The starting design is a 125-residue nanobody modelled against a YCII-related domain-containing protein from Actinomycetes.

Target: MRFIAVLRTAEAHGFPPPELAEGIAALGAEAARSGVLVDTAGLLPVATATRVGVTAGELTVTEGPFDDPAPLGAYAVYDVTTRDEVIDWTKRFMDLHRRTWPTWEGESEIRQIFGPES

Starting nanobody: DVQLVESGGGSVQAGGSLRLSCAASGKLPSGYIMGWFRQAPGKEREGVAAGLNVGGITYYADSVKGRFTVSLDNAENTVYLQMNSLKPEDTALYYCAALLLLRGSGGGSYMKYYWGQGTQVTVSS

The two are predicted to dock like this:
Amino acid sequence: MRFIAVLRTAEAHGFPPPELAEGIAALGAEAARSGVLVDTAGLLPVATATRVGVTAGELTVTEGPFDDPAPLGAYAVYDVTTRDEVIDWTKRFMDLHRRTWPTWEGESEIRQIFGPES
Amino acid sequence: DVQLVESGGGSVQAGGSLRLSCAASGKLPSGYIMGWFRQAPGKEREGVAAGLNVGGITYYADSVKGRFTVSLDNAENTVYLQMNSLKPEDTALYYCAALLLLRGSGGGSYMKYYWGQGTQVTVSS
Repeated sequence: MRFIAVLRTAEAHGFPPPELAEGIAALGAEAARSGVLVDTAGLLPVATATRVGVTAGELTVTEGPFDDPAPLGAYAVYDVTTRDEVIDWTKRFMDLHRRTWPTWEGESEIRQIFGPES
Repeated sequence: DVQLVESGGGSVQAGGSLRLSCAASGKLPSGYIMGWFRQAPGKEREGVAAGLNVGGITYYADSVKGRFTVSLDNAENTVYLQMNSLKPEDTALYYCAALLLLRGSGGGSYMKYYWGQGTQVTVSS
């Protein structure tokens, strides 16, 4: 089973604490050694983003900055046996923020990725 | 690896100004954050000001807002801190910091801090 976890958080938090950066790296390395981490990355600020859309049959291209209070900031893709496994990895990730950065707020949304066609 | 070289610290009277600079050497990714932390005697290290190299995004601690200005020179890979209206409570060891997004084993990415050695700023009354 494959899942994506997407992190949304305000960009005005300032510098991440060094302890958080170290913890995230260690957790990612553990997940990779376990064979469950397919990919993970942080994203540049939403102000640098391009949106390509379709509205009323019309193709549009808009450039940042955007008025988004909690933009997408990072993602992780997991290949796991159960949904509870990805929830546990995500809880550990979010707990690093809770413990090291008391003023930080954010949300990770876990979505299952479509299986291969049969 | 990235190395950070700081300069511009010193002594000044209250109300004065100083400009710190920090040059980064080595290969930098397309996105990175550079800025300044400080540590006064008997206090914990605190973030002062930071800039992202794209998008014009900056951060300032409340205690320095309106007095300090961070700027990046992308051509020189250098971050500056202009410190105006200095107060005795600004006395501290100022560290340049860079937060880089790096690739780990297995193709993912992670964050890593790089630090300068620090430059002393002393503000006398």

Residues are numbered sequentially along each chain, not by an antibody scheme. Binder I33, F37 and A50 gather around the target's loop residue F15, with Y59 against target G14, and L52 and I57 against target P45. In CDR3, L99, M111 and Y113 cover target P16, P18 and A21, and Y113 hydrogen-bonds to the P16 backbone. Binder L101, S109 and Y110 meet target G42, T40 and A25, respectively.

All structures here, and all gains, losses and ties, are computed rather than measured. Each variant is made from the best design so far, called the parent.

Problem: Is I57T+L101Q+M111L likely to strengthen binding?

Solution: Yes, the predicted gain is large, and this becomes the parent. Q101 keeps the contact with target G42, adds A41 and hydrogen-bonds to the G42 backbone, which a leucine side chain cannot do. T57 loosens on target P45, as does L111 on P16 and A21. An amide suits exposed strand backbone and may explain the gain, but no mutation is tested alone.

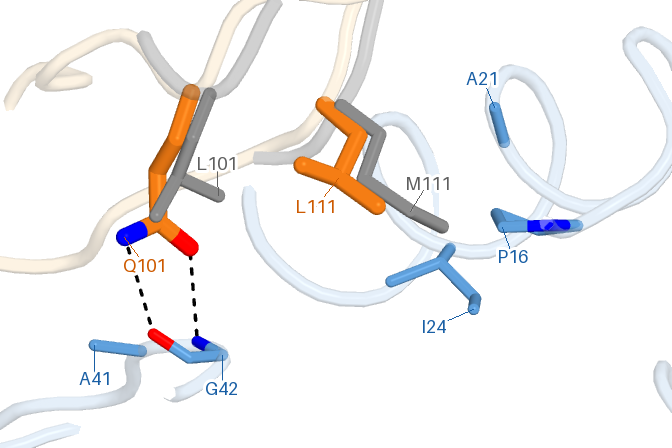
M111L and L101Q are shown near target P16, A21, A41 and G42, with old side chains gray, new ones orange and target residues blue. Here and below, any dashes link polar atoms that lie close in one sampled model; the text follows the consensus of the predictions, so the two can differ.

Problem: Does G106N leave predicted binding intact?

Solution: Yes, and it improves it, so N106 is kept. Glycine grazes target A32 and L37, and asparagine grazes only A32, so these contacts do not explain the gain. Elsewhere, binder L111 settles onto target P16 and A21 and Y113 reaches P17, while L99 eases off P16. Replacing a flexible glycine may reshape CDR3.

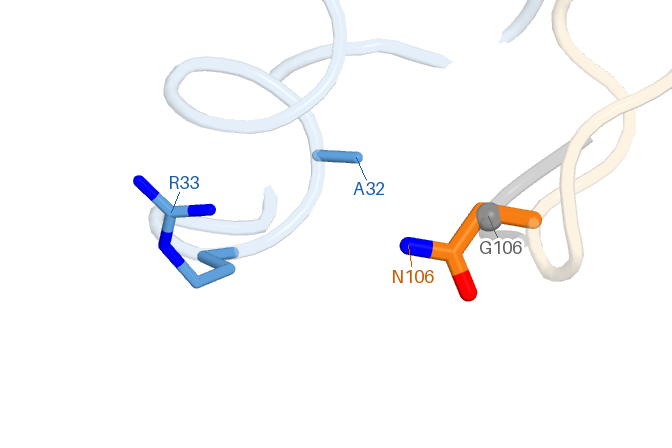
G106N is shown beside target A32 and R33.

Problem: Is modelled binding impaired by L99G+S109F+Y110E?

Solution: Yes, severely, and the parent stays. In the parent, S109 hydrogen-bonds to target T40, Y110 rests on A25, and L99 skims P16 and A21. The variant cannot be placed reliably, so its contacts are unknown. Bulk beside the strand or charge against the helix could be responsible.

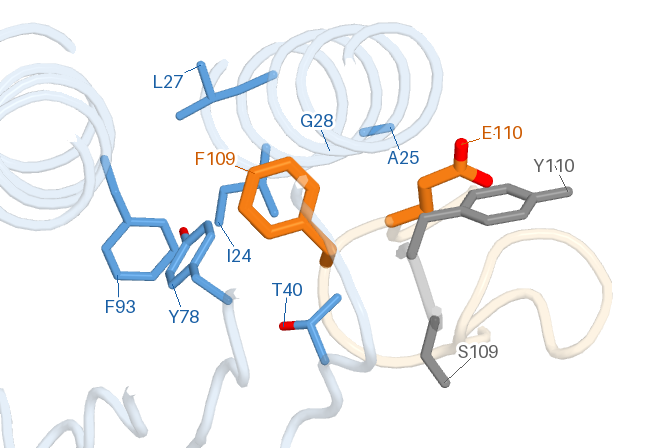
S109F and Y110E are overlaid on the parent's pose near target A25, G28 and T40.

Problem: Is G31A+G108L expected to outperform the parent at binding?

Solution: Yes, it outperforms in the model, and both mutations carry forward. Where the glycines made only glancing contact, A31 now presses on target L44, and L108 on target L37 and D39. The added nonpolar packing apparently outweighs losing a salt bridge from binder R103 to D39 and a backbone hydrogen bond from S109 to target T40. Each mutation's share is unknown.

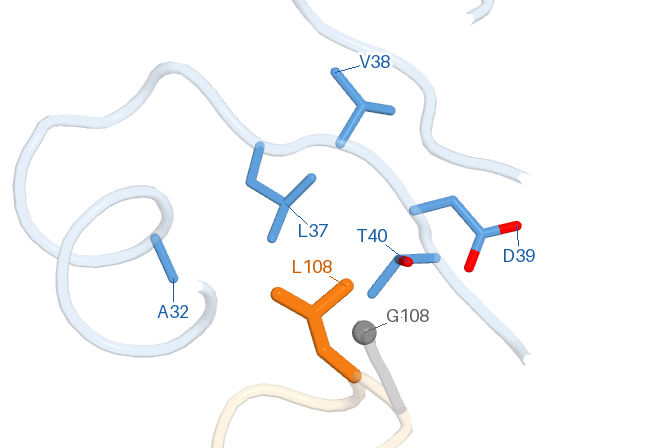
G108L is shown with target A32, L37 and D39.

Problem: Is predicted binding enhanced by Y113E?

Solution: No, it is greatly diminished, and Y113 stays. Tyrosine lies across target P17, P18 and A21 and hydrogen-bonds to P16, whereas glutamate retains only A21. Binder Y110 and L111 also lose packing. A carboxylate is probably a poor substitute for a ring against these prolines.

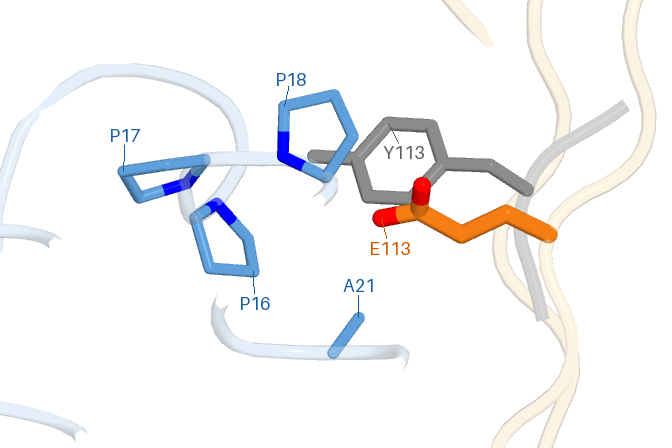
Y113E is shown with target P16, P17, P18 and A21.

Problem: Is N106D a help, a hindrance or neither for binding?

Solution: Neither, by prediction, so N106 remains. Both side chains merely brush target A32, suggesting that charge is tolerated at this rim position.

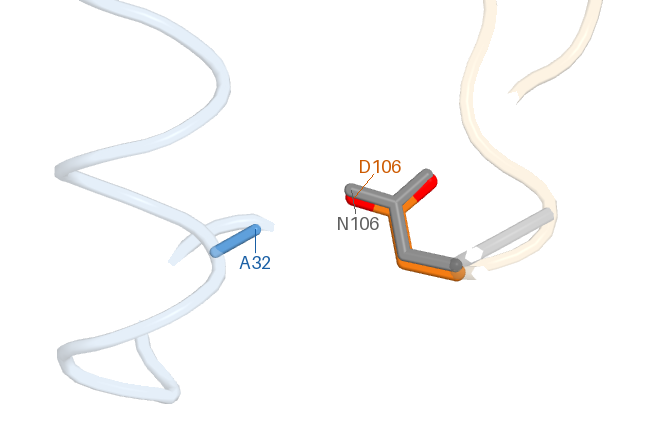
N106D is shown beside target A32.

Problem: Is L99F+L108Y+Y113W likely to strengthen binding?

Solution: No, it is predicted to weaken it greatly and is dropped. F99 gains packing on target P16 as binder L111 loses it. Y108 trades target D39 for A32, and W113 keeps the P16 hydrogen bond and P18 contact but gives up P17 and A21. The larger rings may fit poorly together, though none can be singled out.

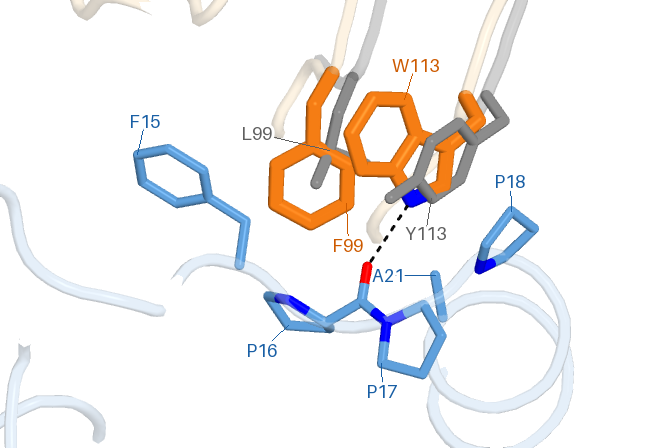
Y113W and L99F are shown with target F15, P16, P18 and A21.

Problem: Does L111D leave binding intact?

Solution: No, it badly impairs computed binding, and L111 stays. Leucine sits against target P16 and A21, while aspartate hardly reaches A21 and A25. The nanobody shifts, with Q101 losing target A41 and Y113 losing P17. This nonpolar patch probably offers a charge nothing in exchange for shedding water.

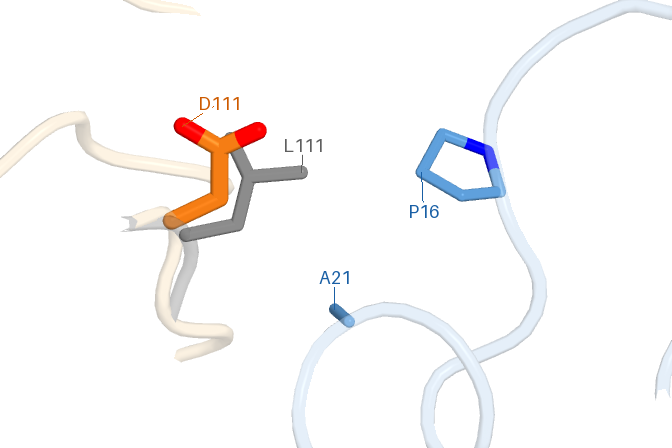
L111D is shown with target P16 and A21.

Problem: Is predicted binding impaired by S109A?

Solution: No, it is preserved, though without a gain the parent stays. Alanine rests on target A41 just as serine does, so the hydroxyl appears dispensable in this parent.

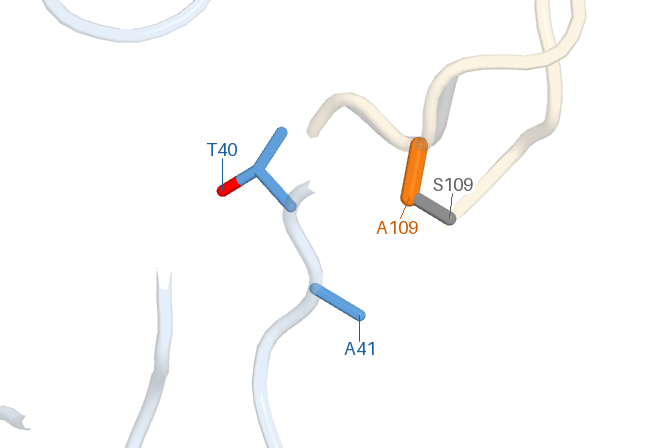
S109A is shown with target T40 and A41.

Problem: Does the L111F variant outperform the parent at binding?

Solution: No, they are predicted to perform alike, and L111 remains. Phenylalanine leaves target P16 and A21 for G42. Binder L99 takes over P16, and Q101 loses its packing on G42. Set beside L111D, this suggests that nonpolar character matters more here than exact shape.

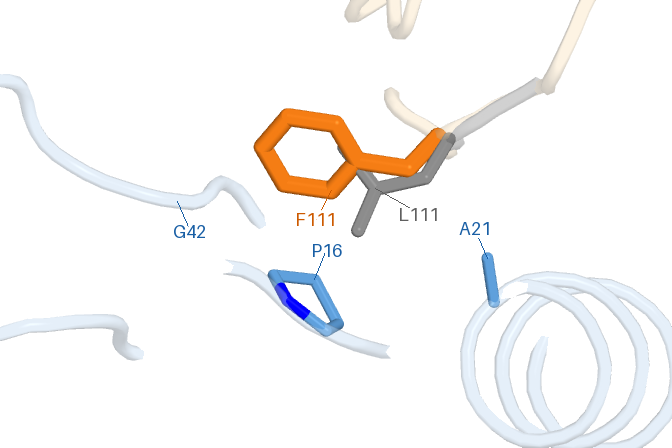
L111F is shown with target P16, A21 and G42.

Problem: Is modelled binding enhanced by T57M+Y113F?

Solution: No, it is essentially unaltered, and neither mutation is kept. M57 packs against target P45 and A47, where threonine made little contact. F113 loses the hydrogen bond but covers target F15, P16, P18 and A21, while binder L99 gains packing and L111 loses it. The ring may matter more than the hydroxyl, although M57 could mask a cost.

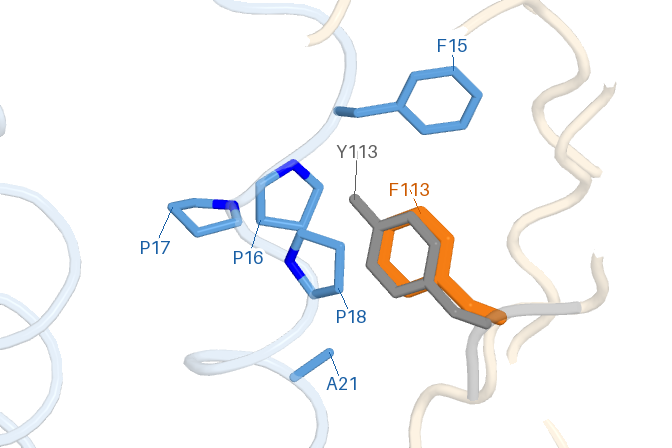
Y113F is shown with target F15, P16, P17, P18 and A21.

Problem: What is the verdict on Q101R+L108Y+Y110L: a help, a hindrance or neither?

Solution: A large hindrance to predicted binding, so the parent stands. R101 still meets target G42 but loses the hydrogen bond and A41. Y108 moves from target L37 and D39 to G28, A29 and A32, and L110 scarcely reaches A25. A looser hold on the strand is a plausible cause, but the three effects cannot be separated.

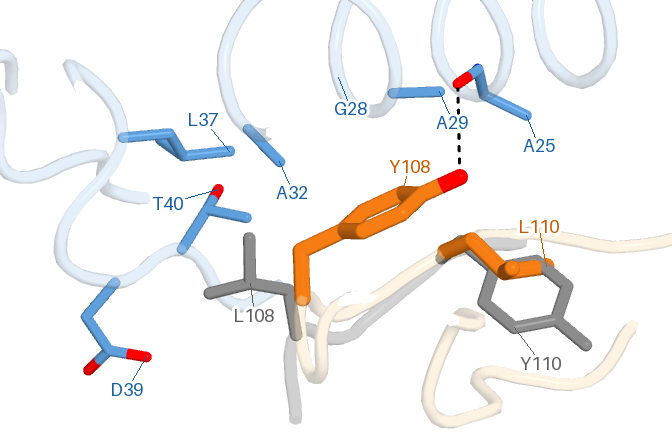
L108Y and Y110L are shown with target A25, G28, A32, L37 and D39.

Problem: Is L52G+Y110L likely to strengthen binding?

Solution: No, it is predicted to be neutral, and the parent stays. G52 gives up target L44 and P45, and L110 loosens on A25, while binder S109 regains a hydrogen bond to target T40. That bond may compensate, or the lost packing may count for little. Y110L alone now looks less likely to explain the previous result.

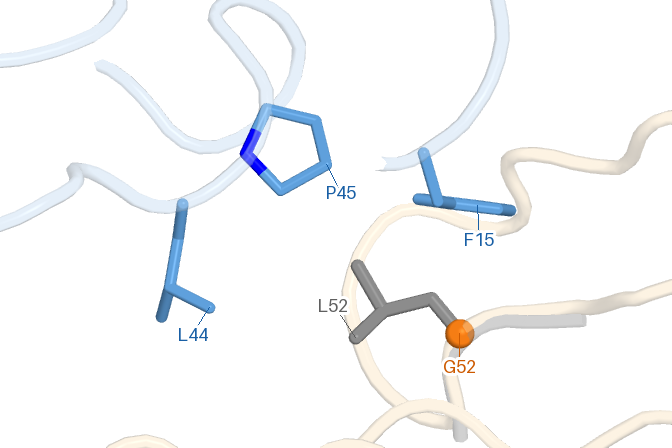
L52G is shown with target F15, L44 and P45.

Problem: Does T57Y+L108E+Y113S leave binding intact?

Solution: No, predicted binding falls sharply, and the variant is discarded. No dependable placement emerges, so only the old contacts offer clues. Serine removes the ring covering target P17, P18 and A21, and glutamate could put negative charge near target D39. Tyrosine adds bulk where T57 only skimmed target F15 and P45.

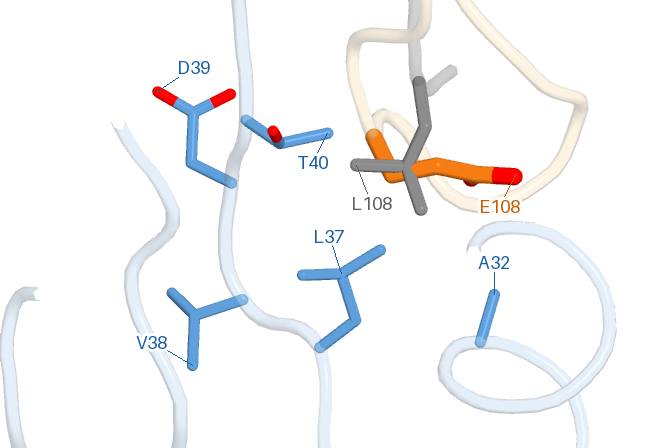
L108E is shown with target L37, D39 and T40.

Problem: Is computed binding impaired by I33G+Y59R+S109R?

Solution: Yes, it is impaired, and the parent is retained. R109 adds a salt bridge to target D39 and a hydrogen bond to T40, and R59 bonds to the target's H13 backbone. However, positions 33 and 59 both lose their packing on target F15, and binder A31 and L52 leave L44. Although binder Y32 and L52 move onto F15, the new contacts apparently cannot repay these losses.

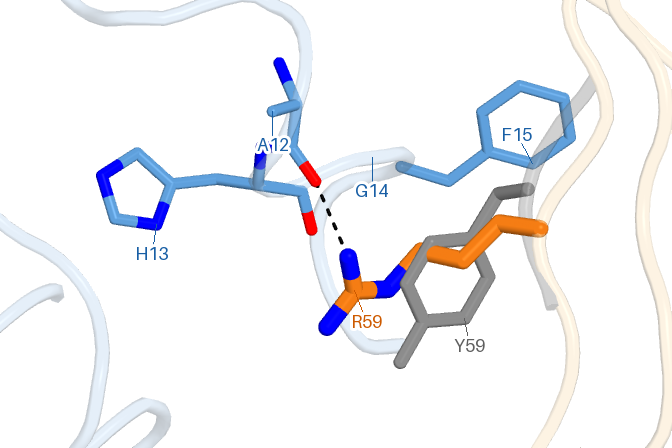
Y59R is shown with target H13, G14 and F15.

Problem: Does the S109T variant outperform the parent at binding?

Solution: No, they perform alike in the model, and S109 stays. Threonine exchanges packing on target A41 for a hydrogen bond to the T40 backbone, seemingly an even trade.

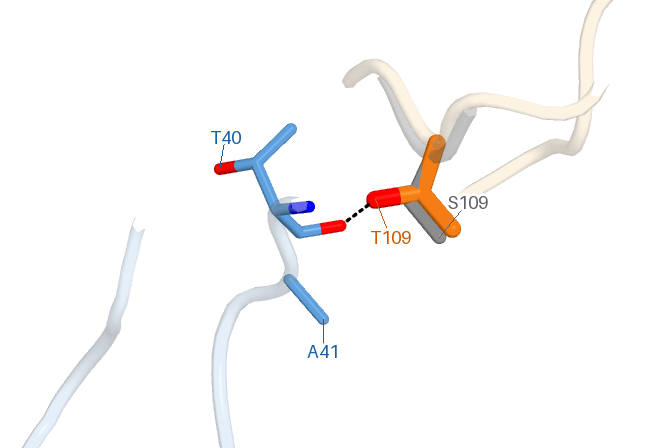
S109T is shown with target T40 and A41.

The best design overall carries G31A+I57T+L101Q+G106N+G108L+M111L. It is predicted to bind far better than the start, with a confidently modelled interface.

Final nanobody: DVQLVESGGGSVQAGGSLRLSCAASGKLPSAYIMGWFRQAPGKEREGVAAGLNVGGTTYYADSVKGRFTVSLDNAENTVYLQMNSLKPEDTALYYCAALLQLRGSNGLSYLKYYWGQGTQVTVSS

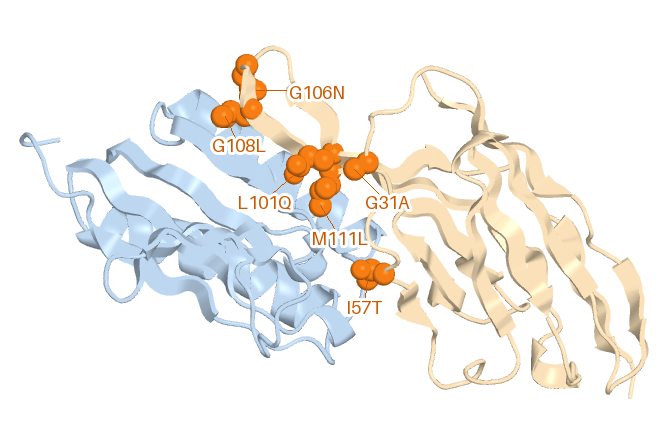
The final complex is shown with the target pale blue, the binder pale orange and the mutated side chains as orange spheres.

The predictions favor a binder that covers this target's nonpolar surface and offers hydrogen bonds to its exposed backbone. The clearest evidence concerns the target's P16–P18 and A21 patch, which favors tyrosine, or perhaps phenylalanine, at binder position 113 and a hydrophobic side chain at 111. Asparagine at 106 also improves on glycine by itself, and aspartate serves equally well.

Combined mutations suggest glutamine at 101 for the target's G42 backbone, leucine at 108 for target L37 and D39, and alanine at 31 for target L44, with binder I33 and Y59 kept around target F15. Binder position 109 accepts serine, alanine or threonine. The predictions argue most clearly against acidic residues at 111 or 113, and more tentatively against adding several larger rings to CDR3 at once or trading nonpolar packing for charged contacts.